# Substitutions in a minibinder against aspartate-semialdehyde dehydrogenase

A lone arginine stands on a strand at this site, which otherwise consists of acidic, polar and hydrophobic residues, mostly in loops. The target is aspartate-semialdehyde dehydrogenase from Sphingopyxis, and the binder is a helical minibinder of 89 residues.

Target sequence: MLKVAAAAILLLLGACSSPSSAPGTEPAQKTSQPAPVVPDATPSKPSPPKPAPAVLLSPGGLVAAGQLLRFGIPRAEIEDAIGAAQGAATERGSSSECGAGTVDYTRYKDGLQLTFQDGKFAGWTINAAASPLRTAKGIGIGSTRQELDAAFADLTVEDSSLGLLFSSGDLTGLLDIDGIEGLVTDIWAGTVCLID

Starting binder: MDREERKRALRRLMEENGFDREPAEEYVRIARSYGDDDEEERLLQRELRERAASGDPEELARYRLMLAFIRGNFLSWRGFFRLLEEVLR

Predicted complex (target, then binder):
């Protein structure tokens, strides 16, 4: 195990990824296409602040437009609200392999997926590599185990067939490794279908 | 995304991140040492996490790349290793 891990030498090989292949052989100027015509205004201002996400994650549903949209409400109601907040759905489908029967799902930008049972909002999940969506305590994809511990006094973490599973009340997710440097890779609440 | 698109995406990911053939073949060998049921899947995942947490930054980086690919493509680890075997052939 340690001898294979001694591939630290490989970090040196990774440094070879800056081969001496002609630095500057990447001429940006085949056509000298100036970037799109920029008005003469030089941007000396700070970049505009990034918009806050329009949806807040909740163990009992989702918050949009200041309203908690609880599990159990009709599909049309939650889809209307999330569509207004997140934009048009990117995909809809069904899965029958989720244990408790068939679920329908709708996906949106930022990795947000809603699940439905019997025409009612049943769960949500985020499992994109990057998502700005967060709980009220600031927890989302990329949060550290340290941040989870600070946010949730009742946090539990256990090994499972899904991976390293954390939970706090009705909020559930996955960490990539044990220890304080572990990162949240998945987060969900309610009834969801994580595999297949 | 269909299976052929996933294979091309995985091959591209490996090339772009310096995820070489030899470590990939080792991960496939590790995966083959485990059976297909849920308990074996859990044990496989634990071994991969332990290797990633061993202090070798390349091992951690490769593990995180694999996991990100799995999550972004809605795969299981078993499904991922089947795909990786095809890419390595």
């Amino acid at each position: 195990m340690l001898k294979v891990a001694a591939a630290a030498i490989l970090l040196l090989l990774g440094a070879c990824s800056s081969p001496s292949s002609a630095p500057g052989t990447e001429p940006a100027q085949k056509t000298s296409q100036p970037a799109p015509v920029v008005p003469d205004a030089t941007p000396s201002k700070p970049s505009p602040p990034k918009p806050a996400p329009a949806v807040l994650l909740s163990p009992g549903g989702l918050v949009a437009a200041g309203q908690l949209l609880r599990f159990g409400i009709p599909r049309a109601e939650i889809e209307d609200a999330i569509g207004a907040a997140q934009g048009a759905a990117t995909e809809r489908g069904s899965s029958s392999e989720c244990g408790a029967g068939t679920v329908d799902y709708t996906r949106y930008k930022d990795g947000l997926q809603l699940t439905f049972q019997d025409g009612k909002f049943a769960g949500w999940t985020i499992n994109a590599a990057a998502s700005p969506l967060r709980t009220a305590k600031g927890i989302g994809i990329g949060s550290t185990r340290q941040e989870l511990d600070a946010a949730f006094a009742d946090l539990t973490v256990e090994d499972s067939s899904l991976g390293l599973l954390f939970s706090s009340g009705d909020l559930t997710g996955l960490l990539d490794i044990d220890g304080i440097e572990g990162l949240v890779t998945d987060i969900w609440a309610g009834t969801v279908c994580l595999i297949d | 995304m269909d299976r052929e698109e996933r294979k091309r995406a995985l091959r591209r990911l490996m090339e772009e991140n310096g995820f070489d053939r030899e470590p990939a073949e080792e991960y496939v060998r590790i995966a083959r040492s485990y059976g297909d049921d849920d308990e074996e899947e859990r044990l496989l995942q634990r071994e991969l996490r332990e290797r990633a947490a061993s202090g070798d930054p390349e091992e951690l980086a490769r593990y995180r790349l694999m996991l990100a690919f799995i999550r972004g493509n809605f795969l299981s680890w078993r499904g991922f290793f089947r795909l990786l075997e095809e890419v390595l052939r």

All structures and outcomes here are computed predictions, not measurements. Each variant carries substitutions in the binder and is compared with the reference, the best design so far. The first reference is the starting binder, which cannot be placed reliably on the target.

## F74Q

Problem: In which direction does F74Q push predicted binding?

Solution: Nowhere much, so the reference stays. Replacing an aromatic ring with a polar amide in this binder loop leaves the placement uncertain, with no dependable contacts to compare.

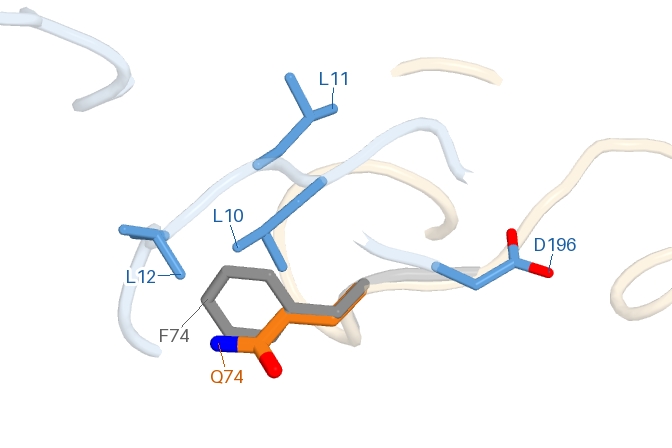
F74Q near target L10, L11, L12 and D196, with the old side chain gray, the new one orange and target residues blue. In every panel, a dashed line is a polar contact in that particular model; the discussion ignores those that don't recur across predictions.

## D56N

Problem: How, does D56N change binding?

Solution: Predicted binding is left about as it is, and the substitution is dropped. Asparagine removes a negative charge from a binder loop but finds no lasting partner on the target.

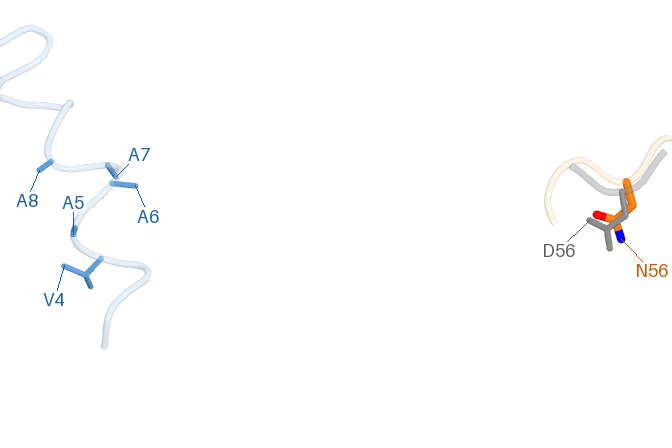
D56N with target residues V4 through A8.

## Y63R/A68R

Problem: Imagine a binder differing from the reference only by Y63R/A68R. How would its affinity compare?

Solution: Its predicted affinity is higher, and it becomes the reference. Binder helix 4 now has definite contacts: R63 hydrogen-bonds to the backbone of target D176, and R68 rests against target A128 and A129. Added positive charge may suit this acidic site, though neither substitution can be credited alone.

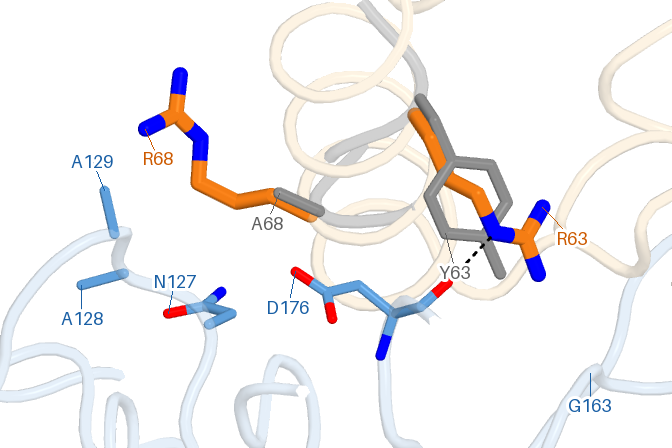
Y63R/A68R with target N127, A128, A129, G163 and D176.

## Q45L/E50R/R63Y/G72Q

Problem: Would the Q45L/E50R/R63Y/G72Q variant bind less well than the reference?

Solution: No, it is predicted to bind better, and all four substitutions carry forward. The binder's restored Y63 keeps the hydrogen bond to the target D176 backbone and adds packing against D176 and I177. Binder L45 lies against target L162, where glutamine also reaches G163. Binder Q72 grazes target N127 and A129, giving up glycine's backbone hydrogen bond to target R107, while position 50 remains unengaged.

The pose shifts as well. Among other exchanges, binder R42 gains a salt bridge to target D159, binder L60 meets target I177, and binder R6 loses its bridge to target E97. The gain cannot be assigned to one substitution.

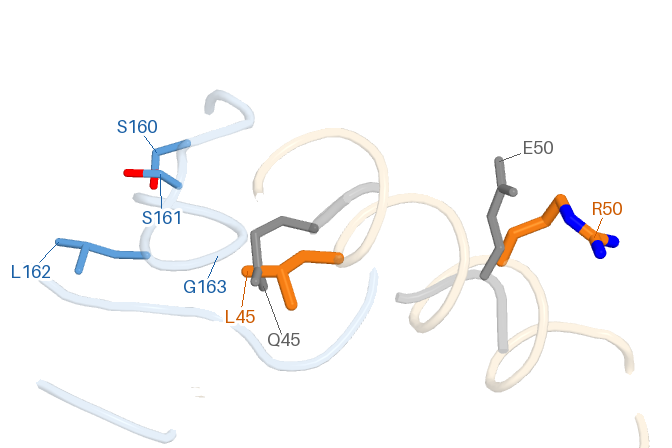
Q45L/E50R with target S160, S161, L162 and G163.

## L60Y/F74K

Problem: True or false: L60Y/F74K would cost the binder some binding?

Solution: True; the predicted loss is large, and the reference stays. In a different pose, binder residue 60 leaves target I177 for A128, A129 and a hydrogen bond to the T185 backbone. Binder F74 lies against target R107, N127 and D196, with a backbone-to-backbone hydrogen bond to D196, whereas K74 holds on to nothing. Lysine may be unwelcome beside the target's arginine, but the bulkier Y60 could also be responsible.

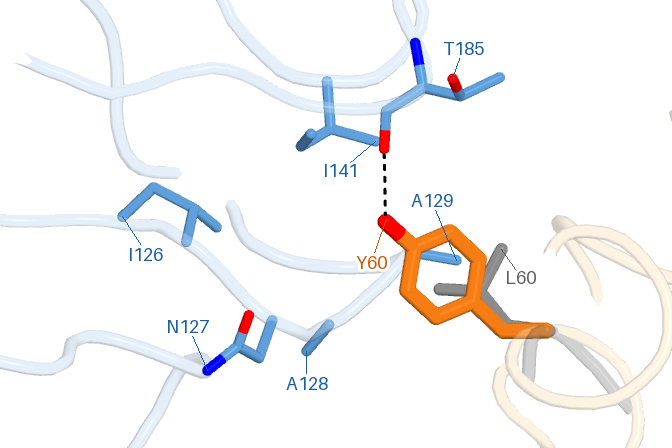
L60Y with target N127, A128, A129 and T185, the old binder overlaid on the new pose.

## R3Y/P23T

Problem: Would R3Y/P23T strengthen the binder's grip?

Solution: No, modelled binding stays roughly where it is, and neither substitution is kept. These positions in binder helices 1 and 2 make no stable target contact before or after, which probably explains the indifference.

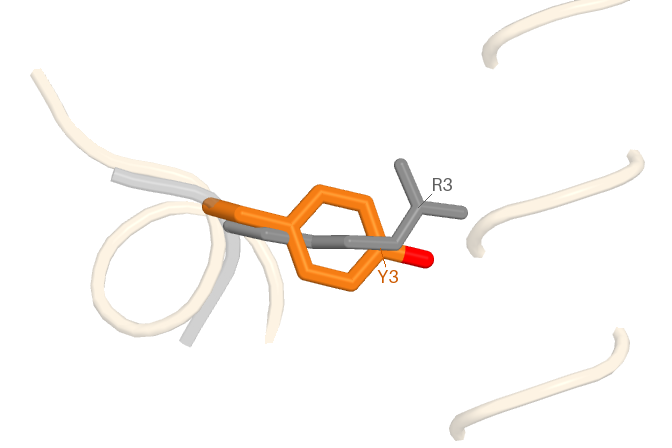
R3Y, with no target residue near enough to draw.

## R42Y

Problem: In which direction does R42Y push predicted binding?

Solution: Sharply downward, so the variant is discarded. R42, on binder helix 3, lies against target D159 and S160 and forms a salt bridge with D159. With tyrosine, the binder has no reliable placement. A rigid, neutral ring seems a poor substitute for a flexible, charged chain here.

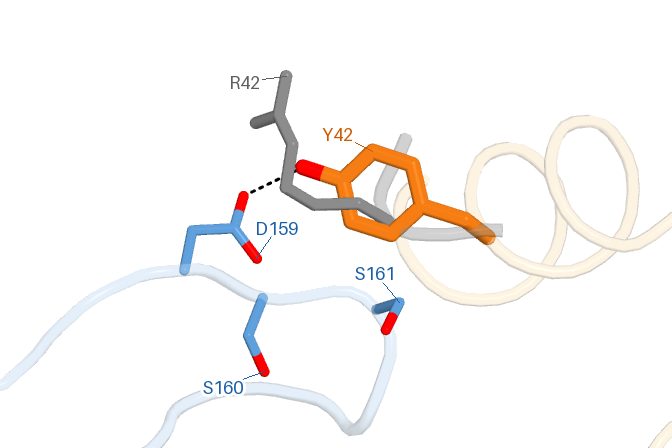
R42Y with target D159, S160 and S161.

## R46E/R49Y

Problem: Briefly, what does R46E/R49Y do to binding?

Solution: It severely erodes predicted binding and is not kept. Both arginines, on binder helix 3, form salt bridges with target D159. R49 also bridges to target D178 and lies along L164, D176 and I177. The variant cannot be placed with confidence, plausibly because it removes positive charges and points a glutamate toward an aspartate.

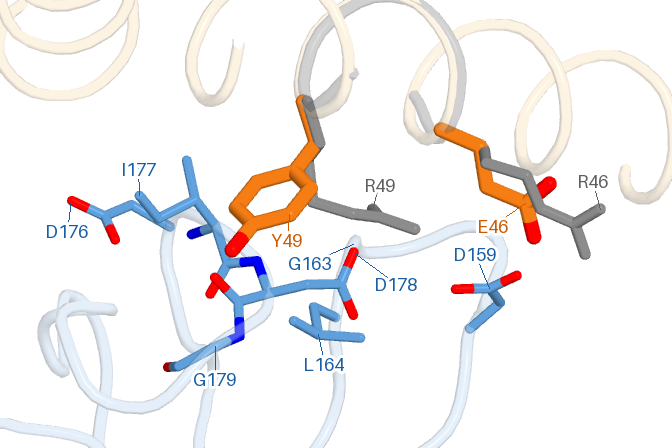
R46E/R49Y overlaid on the earlier pose, with target D159, L164, D176, I177 and D178.

## R3F/D38L/L60A/F74G

Problem: Suppose only R3F/D38L/L60A/F74G separates a variant from the reference. How would its affinity compare?

Solution: Its computed affinity is far lower, and the reference stays. Binder R3 has no steady partner, but D38 rests on target S161, L60 on target I177, and F74 on target R107, N127 and D196. The variant has no dependable pose. Alanine and glycine strip away hydrophobic surface, a likely cause, although the four effects cannot be separated.

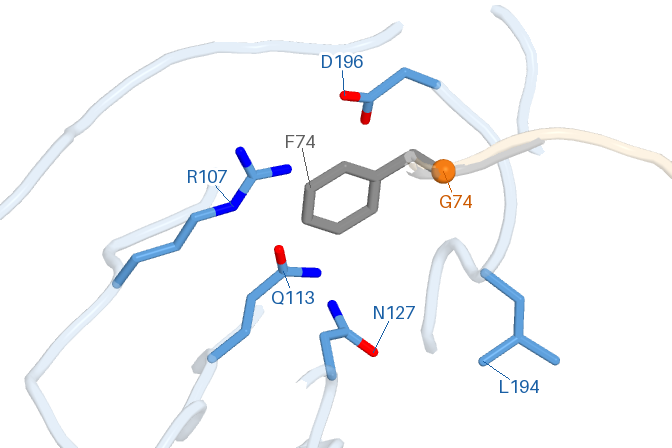
F74G overlaid on the earlier pose, with target R107, Q113, N127, L194 and D196.

## R46E/R49V/L60V/R68K

Problem: Would the R46E/R49V/L60V/R68K variant bind less well than the reference?

Solution: Yes, much less well in the prediction, so it is dropped. No convincing pose remains. The binder loses the arginines that pair with target D159 and D178, and shortens the side chains that meet target I177 and A129. The altered charge on helix 3 is a reasonable suspect, but is not isolated.

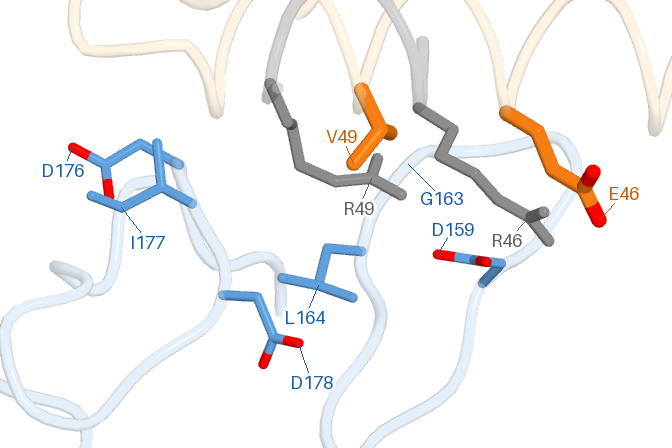
R46E/R49V with target D159, L164, D176, I177 and D178.

## L45T

Problem: True or false: L45T would sacrifice some binding?

Solution: False; predicted binding improves, making this variant the reference. On binder helix 3, leucine simply leans on target L162, while threonine hydrogen-bonds to the target S160 backbone and fits against G163. A small hydroxyl-bearing side chain appears to suit this loop's exposed backbone.

Elsewhere, binder L67, R71 and F74 gain contacts with target T185, N127 and L194, respectively, while a few packing contacts lapse.

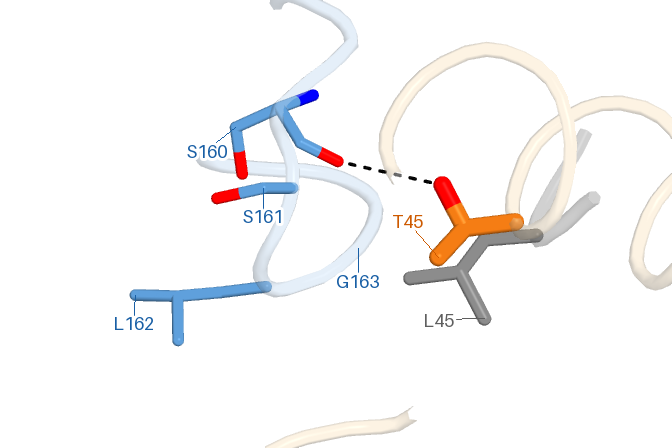
L45T with target S160, S161, L162 and G163.

## R49Q/N73D

Problem: Would R49Q/N73D tighten the binder's hold?

Solution: No, the modelled hold weakens greatly, and the reference stays. Glutamine cannot reproduce binder R49's salt bridges to target D159 and D178. Binder N73 only brushes target D196, but an aspartate there could repel it. Either change might explain why the pose becomes uncertain.

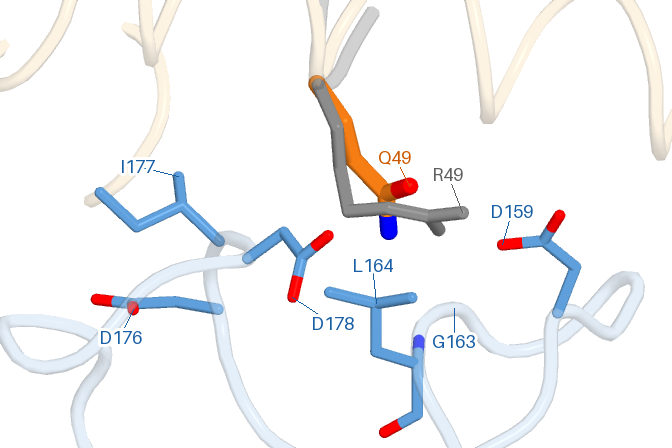
R49Q with target D159, L164 and D178.

## R49D/R71K

Problem: Which way does R49D/R71K move predicted binding?

Solution: Steeply downward, so neither substitution is kept. The binder loses its defined placement. Aspartate at position 49 would face target D159 and D178 with like charge, a probable penalty. R71, on binder helix 4, rests against target D186 and hydrogen-bonds through its own backbone to target N127; lysine's separate effect is unknown.

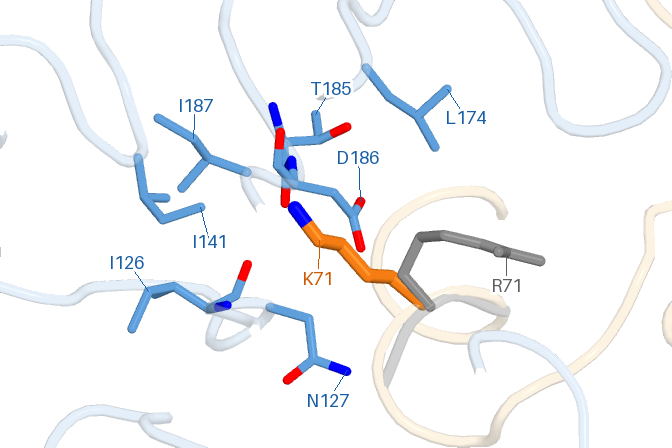
R71K overlaid on the earlier pose, with target N127, L174, T185 and D186.

## A52V/R64V

Problem: In short, how does A52V/R64V affect binding?

Solution: Predicted binding is about unchanged, and the reference stays. The pose differs, however. Binder residue 52 skims target L183 instead of I177, and residue 64 trades a salt bridge with target D176 for packing against A129 and T185. The new contacts may offset the lost ones.

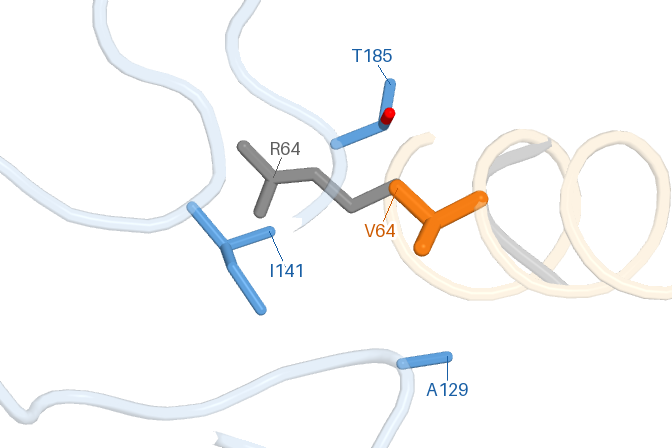
R64V with target A129, I141 and T185, the old binder overlaid on the new pose.

## L43G/W77Y

Problem: Picture the reference with only L43G/W77Y added. How would its affinity compare?

Solution: Its predicted affinity is higher, and it becomes the reference. Binder residue 43 has no stable target contact in either form. On binder helix 5, Y77 still rests against target L162 but lacks tryptophan's hydrogen bond to that residue's backbone.

Binder R49, R64 and F74 gain packing with target I177, L183 and Q113, respectively. Binder L67 leaves target T185, and R42 loses its salt bridge to target D159, suggesting that this bridge is not all R42 offers. These mixed changes do not clearly explain the gain.

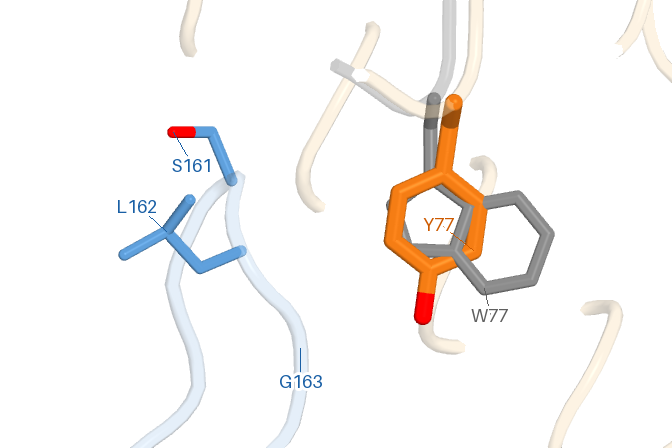
W77Y with target S161, L162 and G163.

## T45L/R71F

Problem: Would the T45L/R71F variant bind less well than the reference?

Solution: Yes, it is predicted to bind far less well and is discarded. Binder L45 only skirts the target loop from S160 to G163, without threonine's hydrogen bond. Binder F71 lies against target D186, W188 and L194, but forfeits arginine's salt bridge to D186 and hydrogen bonds to N127 and L162. Binder Y63 also loses its hydrogen bond to target D176. New hydrophobic packing apparently fails to repay the lost polar contacts.

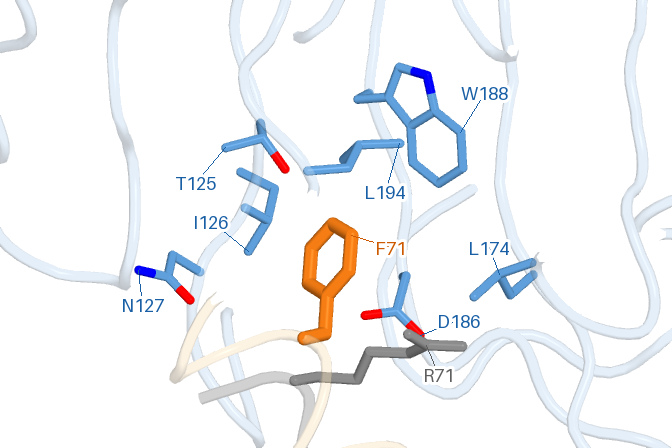
R71F with target N127, L174, D186, W188 and L194.

## R49K

Problem: True or false: R49K would cost some binding?

Solution: True; much of the predicted binding is lost, and the reference stays. Binder R49 bridges target D159 and D178 while lying against L164, D176 and I177. Lysine keeps the charge, yet no trustworthy pose survives. Arginine's longer reach and broad, flat guanidinium group therefore seem to matter.

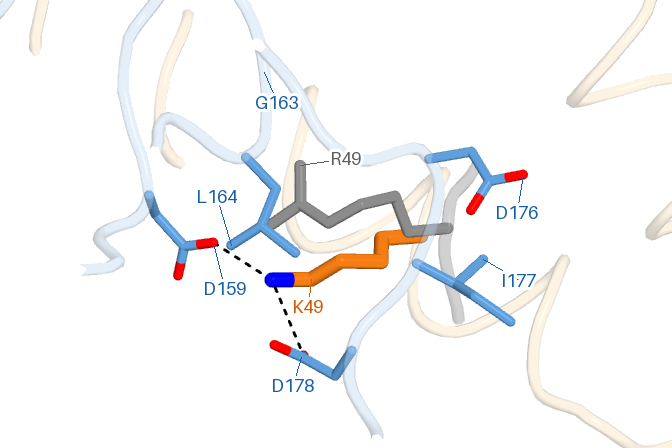
R49K with target D159, L164, D176, I177 and D178.

## The resulting design

The best design overall is the L43G/W77Y variant, which differs from the start by L43G/Q45T/E50R/A68R/G72Q/W77Y. It is predicted to bind far better than the starting binder, with a confidently modelled interface.

Final binder: MDREERKRALRRLMEENGFDREPAEEYVRIARSYGDDDEEERGLTRELRRRAASGDPEELARYRLMLRFIRQNFLSYRGFFRLLEEVLR

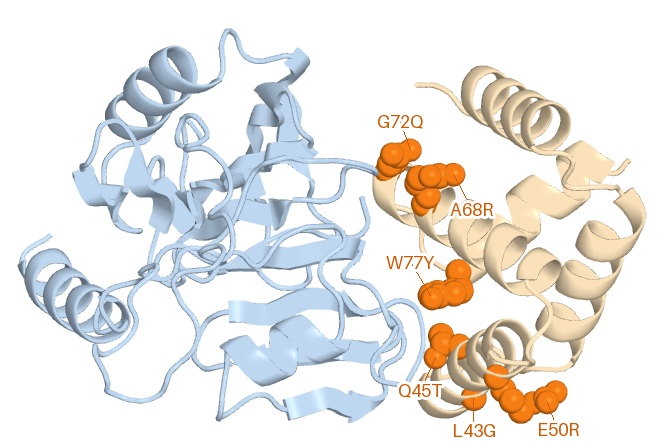
The final complex, with the target pale blue, the binder pale orange and side chains that differ from the start as orange spheres.

## What this target wants

On binder helix 3, the predictions favor arginines facing the target's acidic patch around D159 and D178. Single substitutions support R42 and R49, while R46 is changed only in combination. They also favor threonine over leucine at binder position 45, within hydrogen-bonding reach of the target S160 backbone.

Further along the binder, the evidence comes largely from contacts and combined substitutions. The favored design sets L60 and Y63 against target I177, pairs R64 with target D176 and R71 with target D186, and rests R68 on target A129. Aromatic rings complete the interface, with F74 against the target's R107 and terminal loop, and Y77 against target L162.

The predictions argue against tyrosine at binder position 42 and even lysine at 49. They also disfavor combinations that point acidic side chains at the target's aspartates, replace L60 and F74 together, or exchange the polar contacts of T45 and R71 for hydrophobic bulk.